The target was a type II toxin-antitoxin system toxin of the RelE/ParE family, possibly just one domain of it: MVRITIVRSLALEIKKKFSKSEANKILDLLYTLEESPSKGKTVGNVGGVIIRELKYKGFRFYFVTDGFVLNCMKEKELIDLLMHFVRMSDKRKQQKVIDEIKEVLRNIGPSGFV

The starting binder was a nanobody (VHH) of 124 residues: QVQLVESGGSLVQPGGSLRLSCAASGRSISHYDVGWFRQAPGKEREFVAAIDAFDGTTNYADSAKGRFTLSRDNTKNTVYLQMNSLKPDDTAVYYCAAIYITWNPGLPEDYDYWGQGTQVTVSS

Co-folded model of the target and the binder:
Amino acid sequence: MVRITIVRSLALEIKKKFSKSEANKILDLLYTLEESPSKGKTVGNVGGVIIRELKYKGFRFYFVTDGFVLNCMKEKELIDLLMHFVRMSDKRKQQKVIDEIKEVLRNIGPSGFV
Amino acid sequence: QVQLVESGGSLVQPGGSLRLSCAASGRSISHYDVGWFRQAPGKEREFVAAIDAFDGTTNYADSAKGRFTLSRDNTKNTVYLQMNSLKPDDTAVYYCAAIYITWNPGLPEDYDYWGQGTQVTVSS
């Protein structure tokens, strides 16, 4: 069973964009992924870290796992995390990390251009 | 959804200590903002303390600061309110309440799920 952790910035954005009732329904739905972790779509793997996407009413949530905990985040936070992977990669691995990030970005696409 | 049951309320002498428990079932308590409220006879429910689900930040009413401590034990699916230096003014029914995310942790109406309460009585 996977444990869900929702990053604080995503929690704040949910609070900002939704009513209390809707925000709490979204959080209940996201936490059900602990029982059904295969729901999201796998959008890539960067440096051995699997990335999944879940959609809810036009909003996209990204799940990044360390093997025990699934961190739920929005697209901006995912992109920031991926750029940190590039900066932290050593010289021998950096091109592979960049290629893996490009594949993730292709799979998630621009949110506003459907 | 989540069910909450308070326990640990009893009669205690002034200056004594008591630990209240809020046991959750149906869902993991670690996902919820949890608040403790109390209601003395003839008074409105008042805020005591709250703990944030996302970063563990605690907030205490002025009457509780320095005397009461919130903690969470996820392995027992339980939130605790440790109450020290109890005073007669602390006599009340204590309720725990939960919601995934609260806008105002001090407002009872911000919480969706409530326990049935546990009586604390402080008298000589």

The site was largely helical. Target A11, I14, A23, L27 and Y31 offered hydrophobic surface among the polar R8, K15, K20, N24, D28 and E34, with I6 on a strand and R3, F18 and S19 in loops. The nanobody met it with all three CDRs, chiefly CDR3. Residues are numbered sequentially along each chain, not by an antibody scheme.

All structures and binding outcomes here were computed, and none was measured in a laboratory. Each trial edited the best design so far, the incumbent, and was compared with it.

## Trial 1: D112R

D112R reversed the charge of a CDR3 residue that only grazed target K20. The variant ranked about level with the starting design, which remained the incumbent. The arginine found no stable partner, while binder D110 gained a salt bridge to target K20 and binder I99 stopped packing against that lysine. These changes may have offset each other.

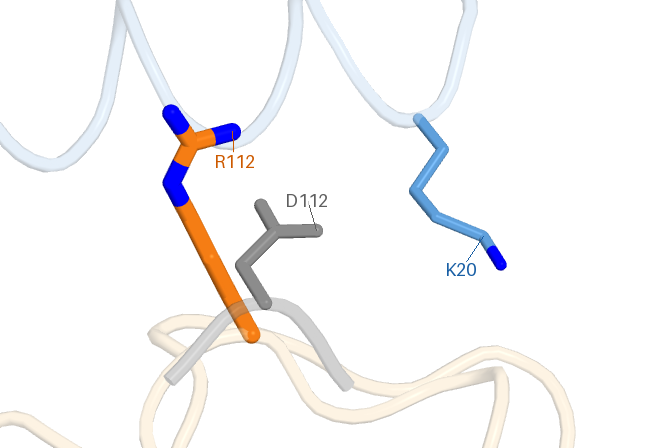
D112R near target K20, with the old side chain in gray, the new one in orange and target residues in blue. Dashes in these pictures mark polar contacts in a single prediction; the discussion ignores those that don't recur across predictions.

## Trial 2: I101V and D110F

In CDR3, I101V shortened a side chain lying against target A11, K15 and L27, and D110F replaced an acid at the fringe of target K20. The pair was predicted to bind worse. No reliable pose emerged, so reduced hydrophobic contact at 101 was only a plausible cause, inseparable from the lost charge at 110.

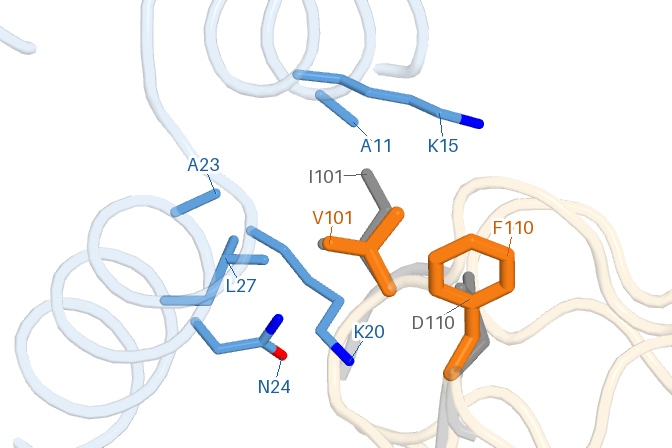
I101V and D110F laid onto the earlier pose, with target A11, K15, K20, A23, N24 and L27.

## Trial 3: H31V and F54V

H31V removed a CDR1 histidine that rested on target Y31 and hydrogen-bonded to E34, while F54V removed a CDR2 ring covering target I6 and A11. This design ranked lower, and its placement was uncertain. Valine has neither the reach of these rings nor a polar group, so either edit could have been responsible.

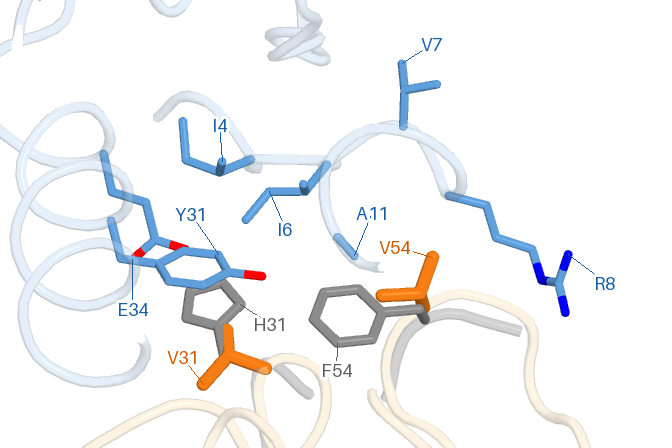
H31V and F54V beside target I6, R8, A11, Y31 and E34.

## Trial 4: T102I

Binder T102, in CDR3, hydrogen-bonded to target K15 through its backbone. With T102I, predicted binding was essentially unchanged, and the edit was not kept. The bond survived, as a main-chain interaction can. Nearby, binder D112 gained a hydrogen bond to target N24, while binder I99, Y100 and E109 each lost a contact with target N24 or K20.

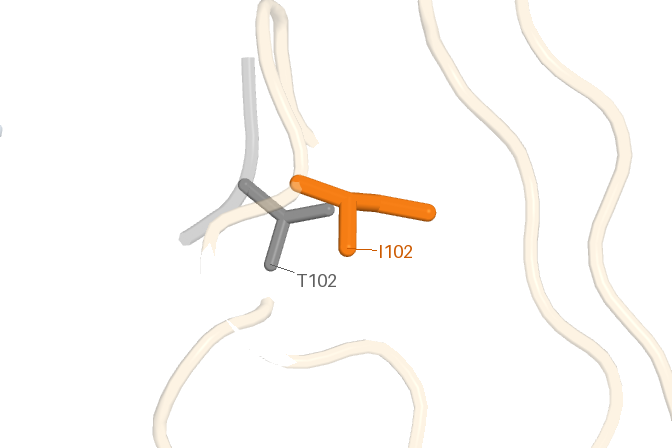
T102I, with no target residue close enough to be drawn.

## Trial 5: T102E and D110Y

T102E put an acid at the position whose backbone bound target K15, and D110Y removed the acid skirting target K20. Together they ranked below the incumbent. Without a dependable pose, the contacts could not explain why, though evidently an acid near this lysine-rich surface did not guarantee a gain.

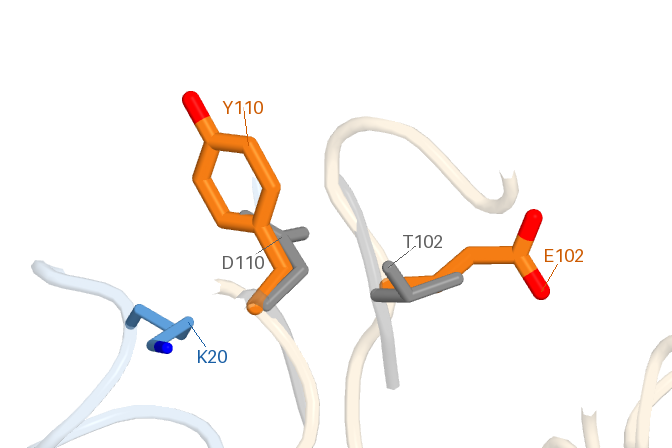
T102E and D110Y laid onto the earlier pose, with target K20.

## Trial 6: H31W and I99R

H31W enlarged the residue touching target Y31 and E34, and I99R replaced a CDR3 isoleucine lying against target K20 and N24. The variant was predicted to bind far worse and could not be placed with confidence. Tryptophan may have crowded its site, or arginine may have been repelled by target K20.

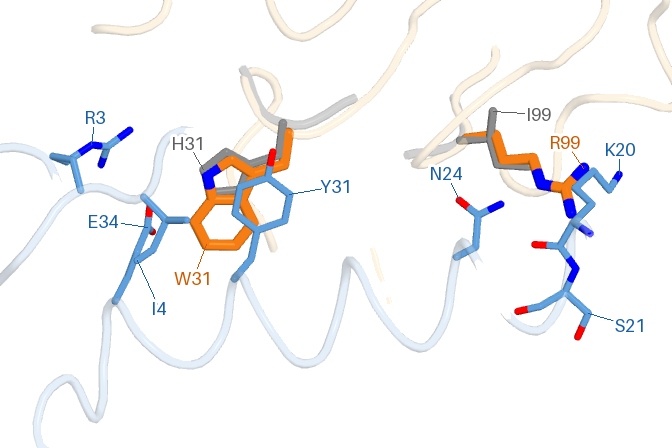
H31W and I99R laid onto the earlier pose, with target K20, N24, Y31 and E34 among the residues drawn.

## Trial 7: I99N

I99N swapped the same isoleucine, against target K20 and N24, for an amide of similar size. It ranked higher and became the incumbent. The asparagine hydrogen-bonded to target N24, as did binder D112, while the backbone of binder Y100 gave up its bond there. Binder I101 reached target I14, and binder W103 bonded to the backbone of target K15. Taking a branched hydrocarbon out of this polar spot probably let the loop settle better.

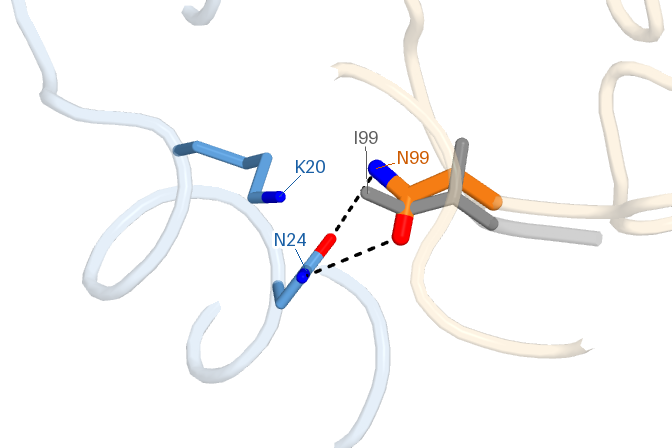
I99N beside target K20 and N24.

## Trial 8: Y100D and D110T

Binder Y100 lay across target N24, L27, D28 and Y31 and hydrogen-bonded to D28. Y100D was paired with D110T, on the margin of target K20. Predicted binding was far worse, with no trustworthy pose. Losing the ring and setting an acid beside target D28 seemed the likelier cause, although D110T could have contributed.

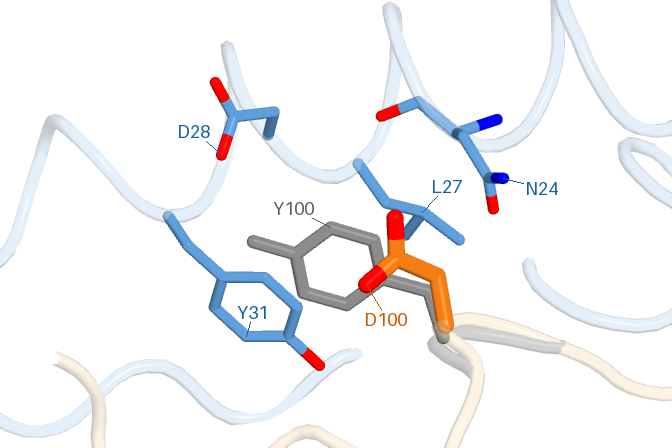
Y100D laid onto the earlier pose, with target N24, L27, D28 and Y31.

## Trial 9: D52G and Y100F

D52G removed a CDR2 aspartate that formed a salt bridge with target R8 in the incumbent, and Y100F removed the hydroxyl from the tyrosine bonded to target D28. The ranking hardly moved, and neither edit was kept. Phenylalanine preserved the ring's packing, but both polar interactions disappeared, and binder I101 lost touch with target I14. The contacts did not explain why these losses were tolerated.

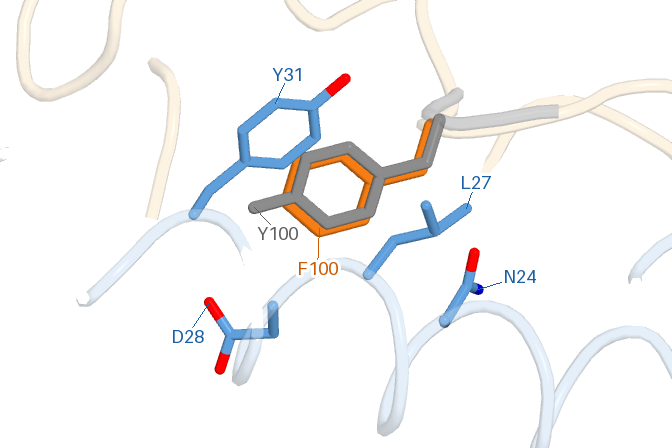
Y100F against target N24, L27, D28 and Y31.

## Trial 10: T58I

T58I changed a CDR2 residue with no persistent target contact. It was predicted to bind about as well as the incumbent and was set aside. Isoleucine also stayed clear of the target, which probably explained the indifference, although binder F54 picked up contact with target L27.

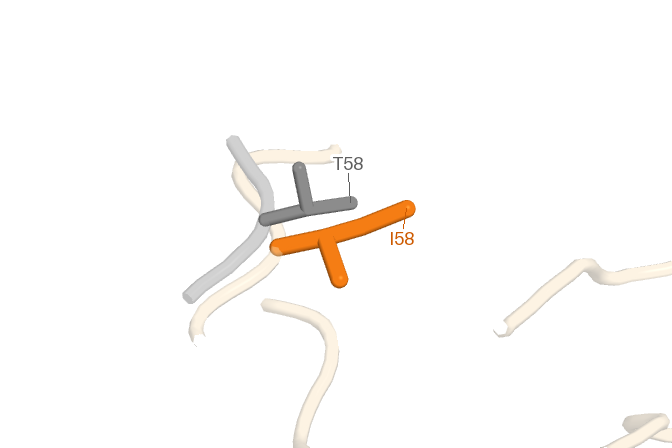
T58I, with no target residue near enough to be shown.

## Trial 11: I101F

I101F put an aromatic ring in place of the isoleucine, which now touched target I14, K15 and L27. The design was predicted to bind better and took over as incumbent. Phenylalanine kept those contacts and added target A11 and A23, though binder F54 slipped off target I6. The larger side chain apparently filled this hydrophobic patch more completely.

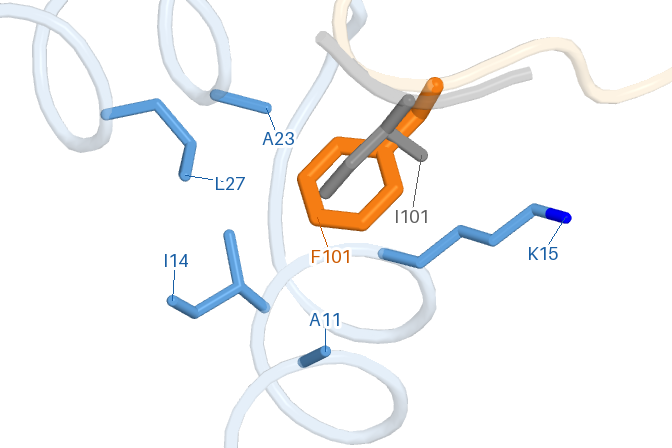
I101F among target A11, I14, K15, A23 and L27.

## Trial 12: S28P and D33S

S28P and D33S altered two CDR1 residues, neither in regular contact with the target. The pair ranked higher, and both edits were carried forward. The proline packed against target R3, the new serine made no lasting contact, and binder F54 regained target I6. Proline may also have stiffened the loop, but this trial could not divide the credit between the edits.

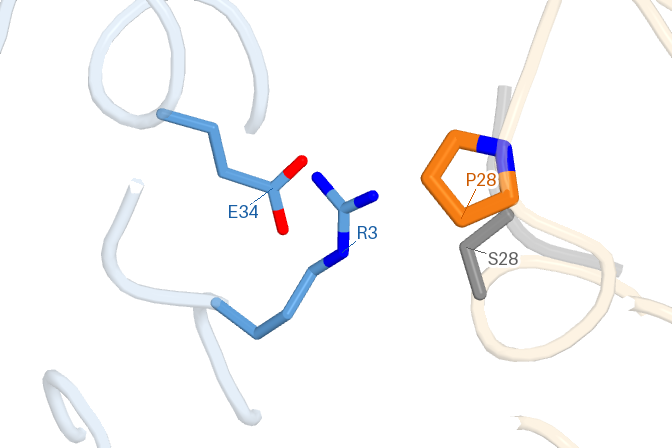
S28P near target R3 and E34.

## Trial 13: F101V

F101V shrank the residue spanning target A11, I14, K15, A23 and L27. The variant ranked lower. Valine reached only target K15, presumably leaving the hydrophobic patch underfilled, which supported the idea that size mattered here.

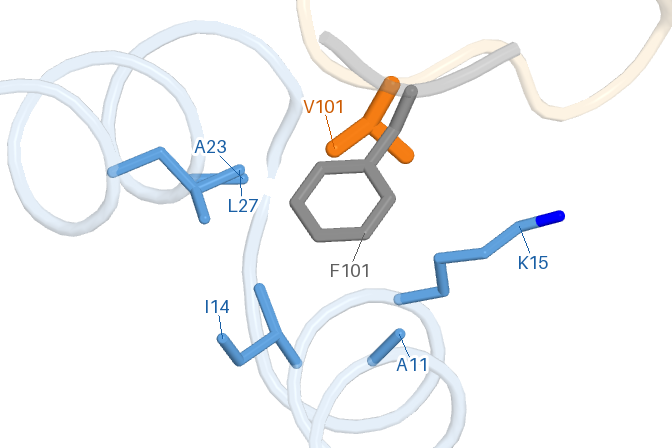
F101V with target A11, I14, K15, A23 and L27.

## Trial 14: Y100F

Y100F, this time alone, changed the tyrosine that covered target N24, L27, D28 and Y31 and bonded to D28. Binding was predicted to be worse. All the packing remained and only the hydrogen bond went, suggesting that the hydroxyl helped in this design. In trial 9, D52G or the different background may have masked its loss.

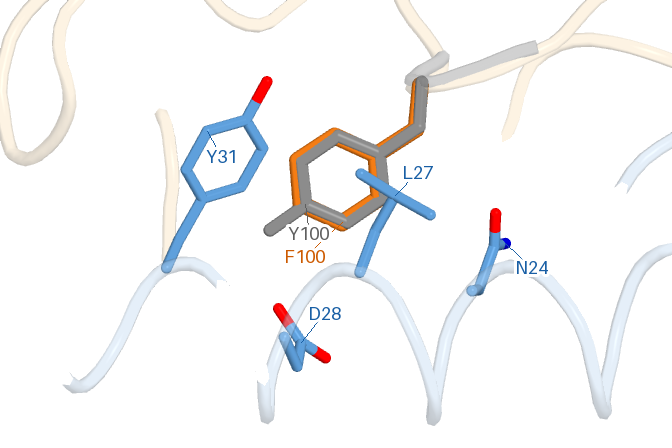
Y100F beside target N24, L27, D28 and Y31.

## Trial 15: P28G

P28G replaced the binder proline resting on target R3. It ranked below the incumbent. Glycine lost that contact, and new packing between binder R27 and target Y31 did not make up for it. Proline's contact, its rigidity or both probably helped, though a comparison with flexible glycine could not show whether D33S had also contributed in trial 12.

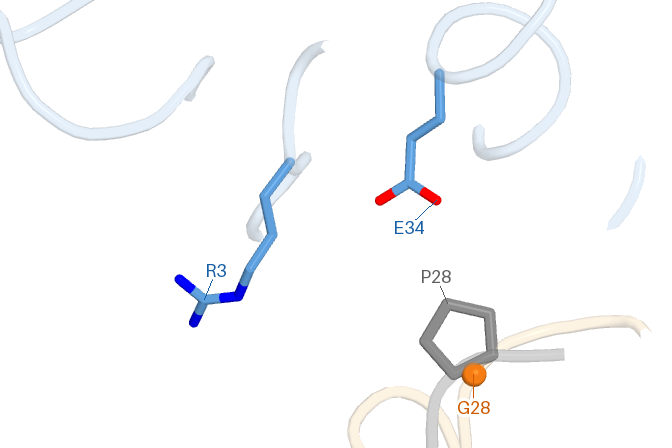
P28G near target R3 and E34.

## Trial 16: R27I and F101Y

Binder R27, in CDR1, had begun with a salt bridge to target D28 but by now had no stable contact. R27I was combined with F101Y, which added a hydroxyl to the ring in the hydrophobic patch. This design ranked far lower. The isoleucine stayed off the target. The tyrosine kept the ring's packing and bonded to the backbone of target A11, while binder W103 lost target A23. Burying a hydroxyl may have cost more than its bond repaid, but R27I could not be excluded as a cause.

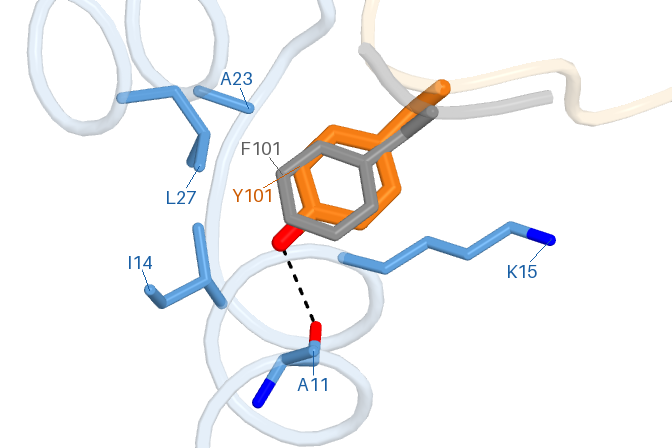
F101Y among target A11, I14, K15, A23 and L27.

## Trial 17: Y100L and D110N

Y100L replaced the tyrosine on target N24, L27, D28 and Y31, and D110N neutralized the acid brushing target K20. The result was predicted to bind far worse. Leucine still touched target N24, L27 and Y31 but lost D28 entirely, while the asparagine remained peripheral. That pointed toward position 100, although the lost charge at 110 may also have counted.

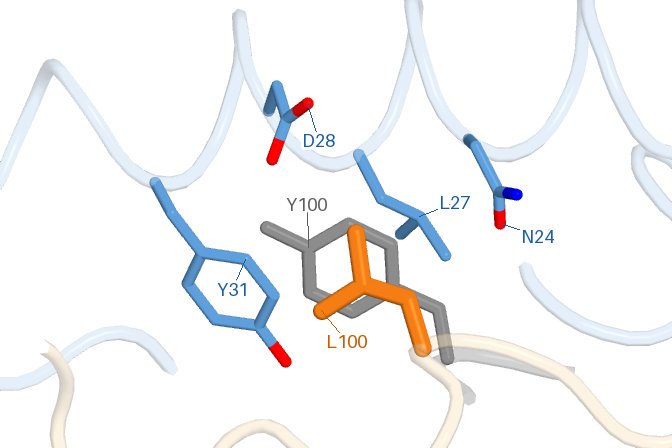
Y100L with target N24, L27, D28 and Y31.

## Trial 18: N99A and Y111W

In CDR3, N99A removed the amide bonded to target N24, and Y111W enlarged a residue just touching target K20. The variant ranked about the same and was not adopted. Alanine only grazed K20, and the tryptophan had no settled contact. Backbone bonds to target K20 formed from binder F101 and D110 in place of E109, while binder W103 lost target S19 and A23. The amide's bond thus looked replaceable, so the gain in trial 7 may have come partly from removing isoleucine.

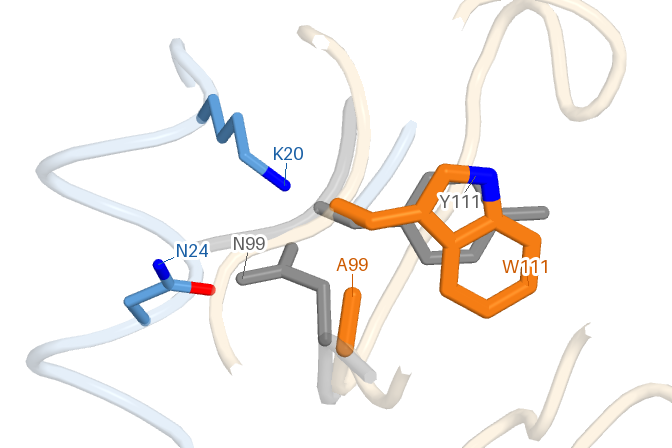
N99A and Y111W near target K20 and N24.

## What the predictions favored

The best design came from trial 12 and carried S28P, D33S, I99N and I101F. It ranked far higher than the start, with moderate confidence in its predicted interface.

Its sequence was: QVQLVESGGSLVQPGGSLRLSCAASGRPISHYSVGWFRQAPGKEREFVAAIDAFDGTTNYADSAKGRFTLSRDNTKNTVYLQMNSLKPDDTAVYYCAANYFTWNPGLPEDYDYWGQGTQVTVSS

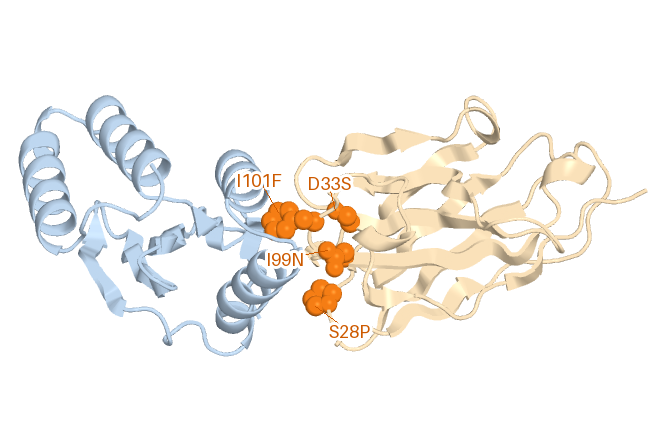
The whole final complex, with the target in pale blue, the binder in pale orange and side chains that differ from the start as orange spheres.

The predictions favored a CDR3 built around neighboring aromatic residues. Binder position 101 did best with a large nonpolar ring filling the patch at target A11, I14, K15, A23 and L27. Position 100 did best with tyrosine, its ring on target N24, L27 and Y31 and its hydroxyl available to D28. Position 99 suited a small or polar neutral residue near target N24. Binder W103 lay against target K15, S19, K20 and A23, and D112 paired with target K20 and N24, but W103 was never varied and D112 was changed only in the starting design. Binder 102 and 109 made their contacts through the backbone.

At the edges, the predictions favored proline at binder 28 against target R3. Histidine at binder 31, on target Y31 and E34, and phenylalanine at binder 54, on target I6 and A11, looked worth keeping, though they were changed only in paired edits.

The clearest things to avoid were valine at binder 101, glycine at 28 and, in the final background, loss of the hydroxyl at 100. Paired edits also cautioned against a nonaromatic residue at 100, tyrosine at 101 and arginine at 99. Every variant that replaced binder D110 ranked lower, but each also carried another edit, so the value of that acid near target K20 remained unresolved.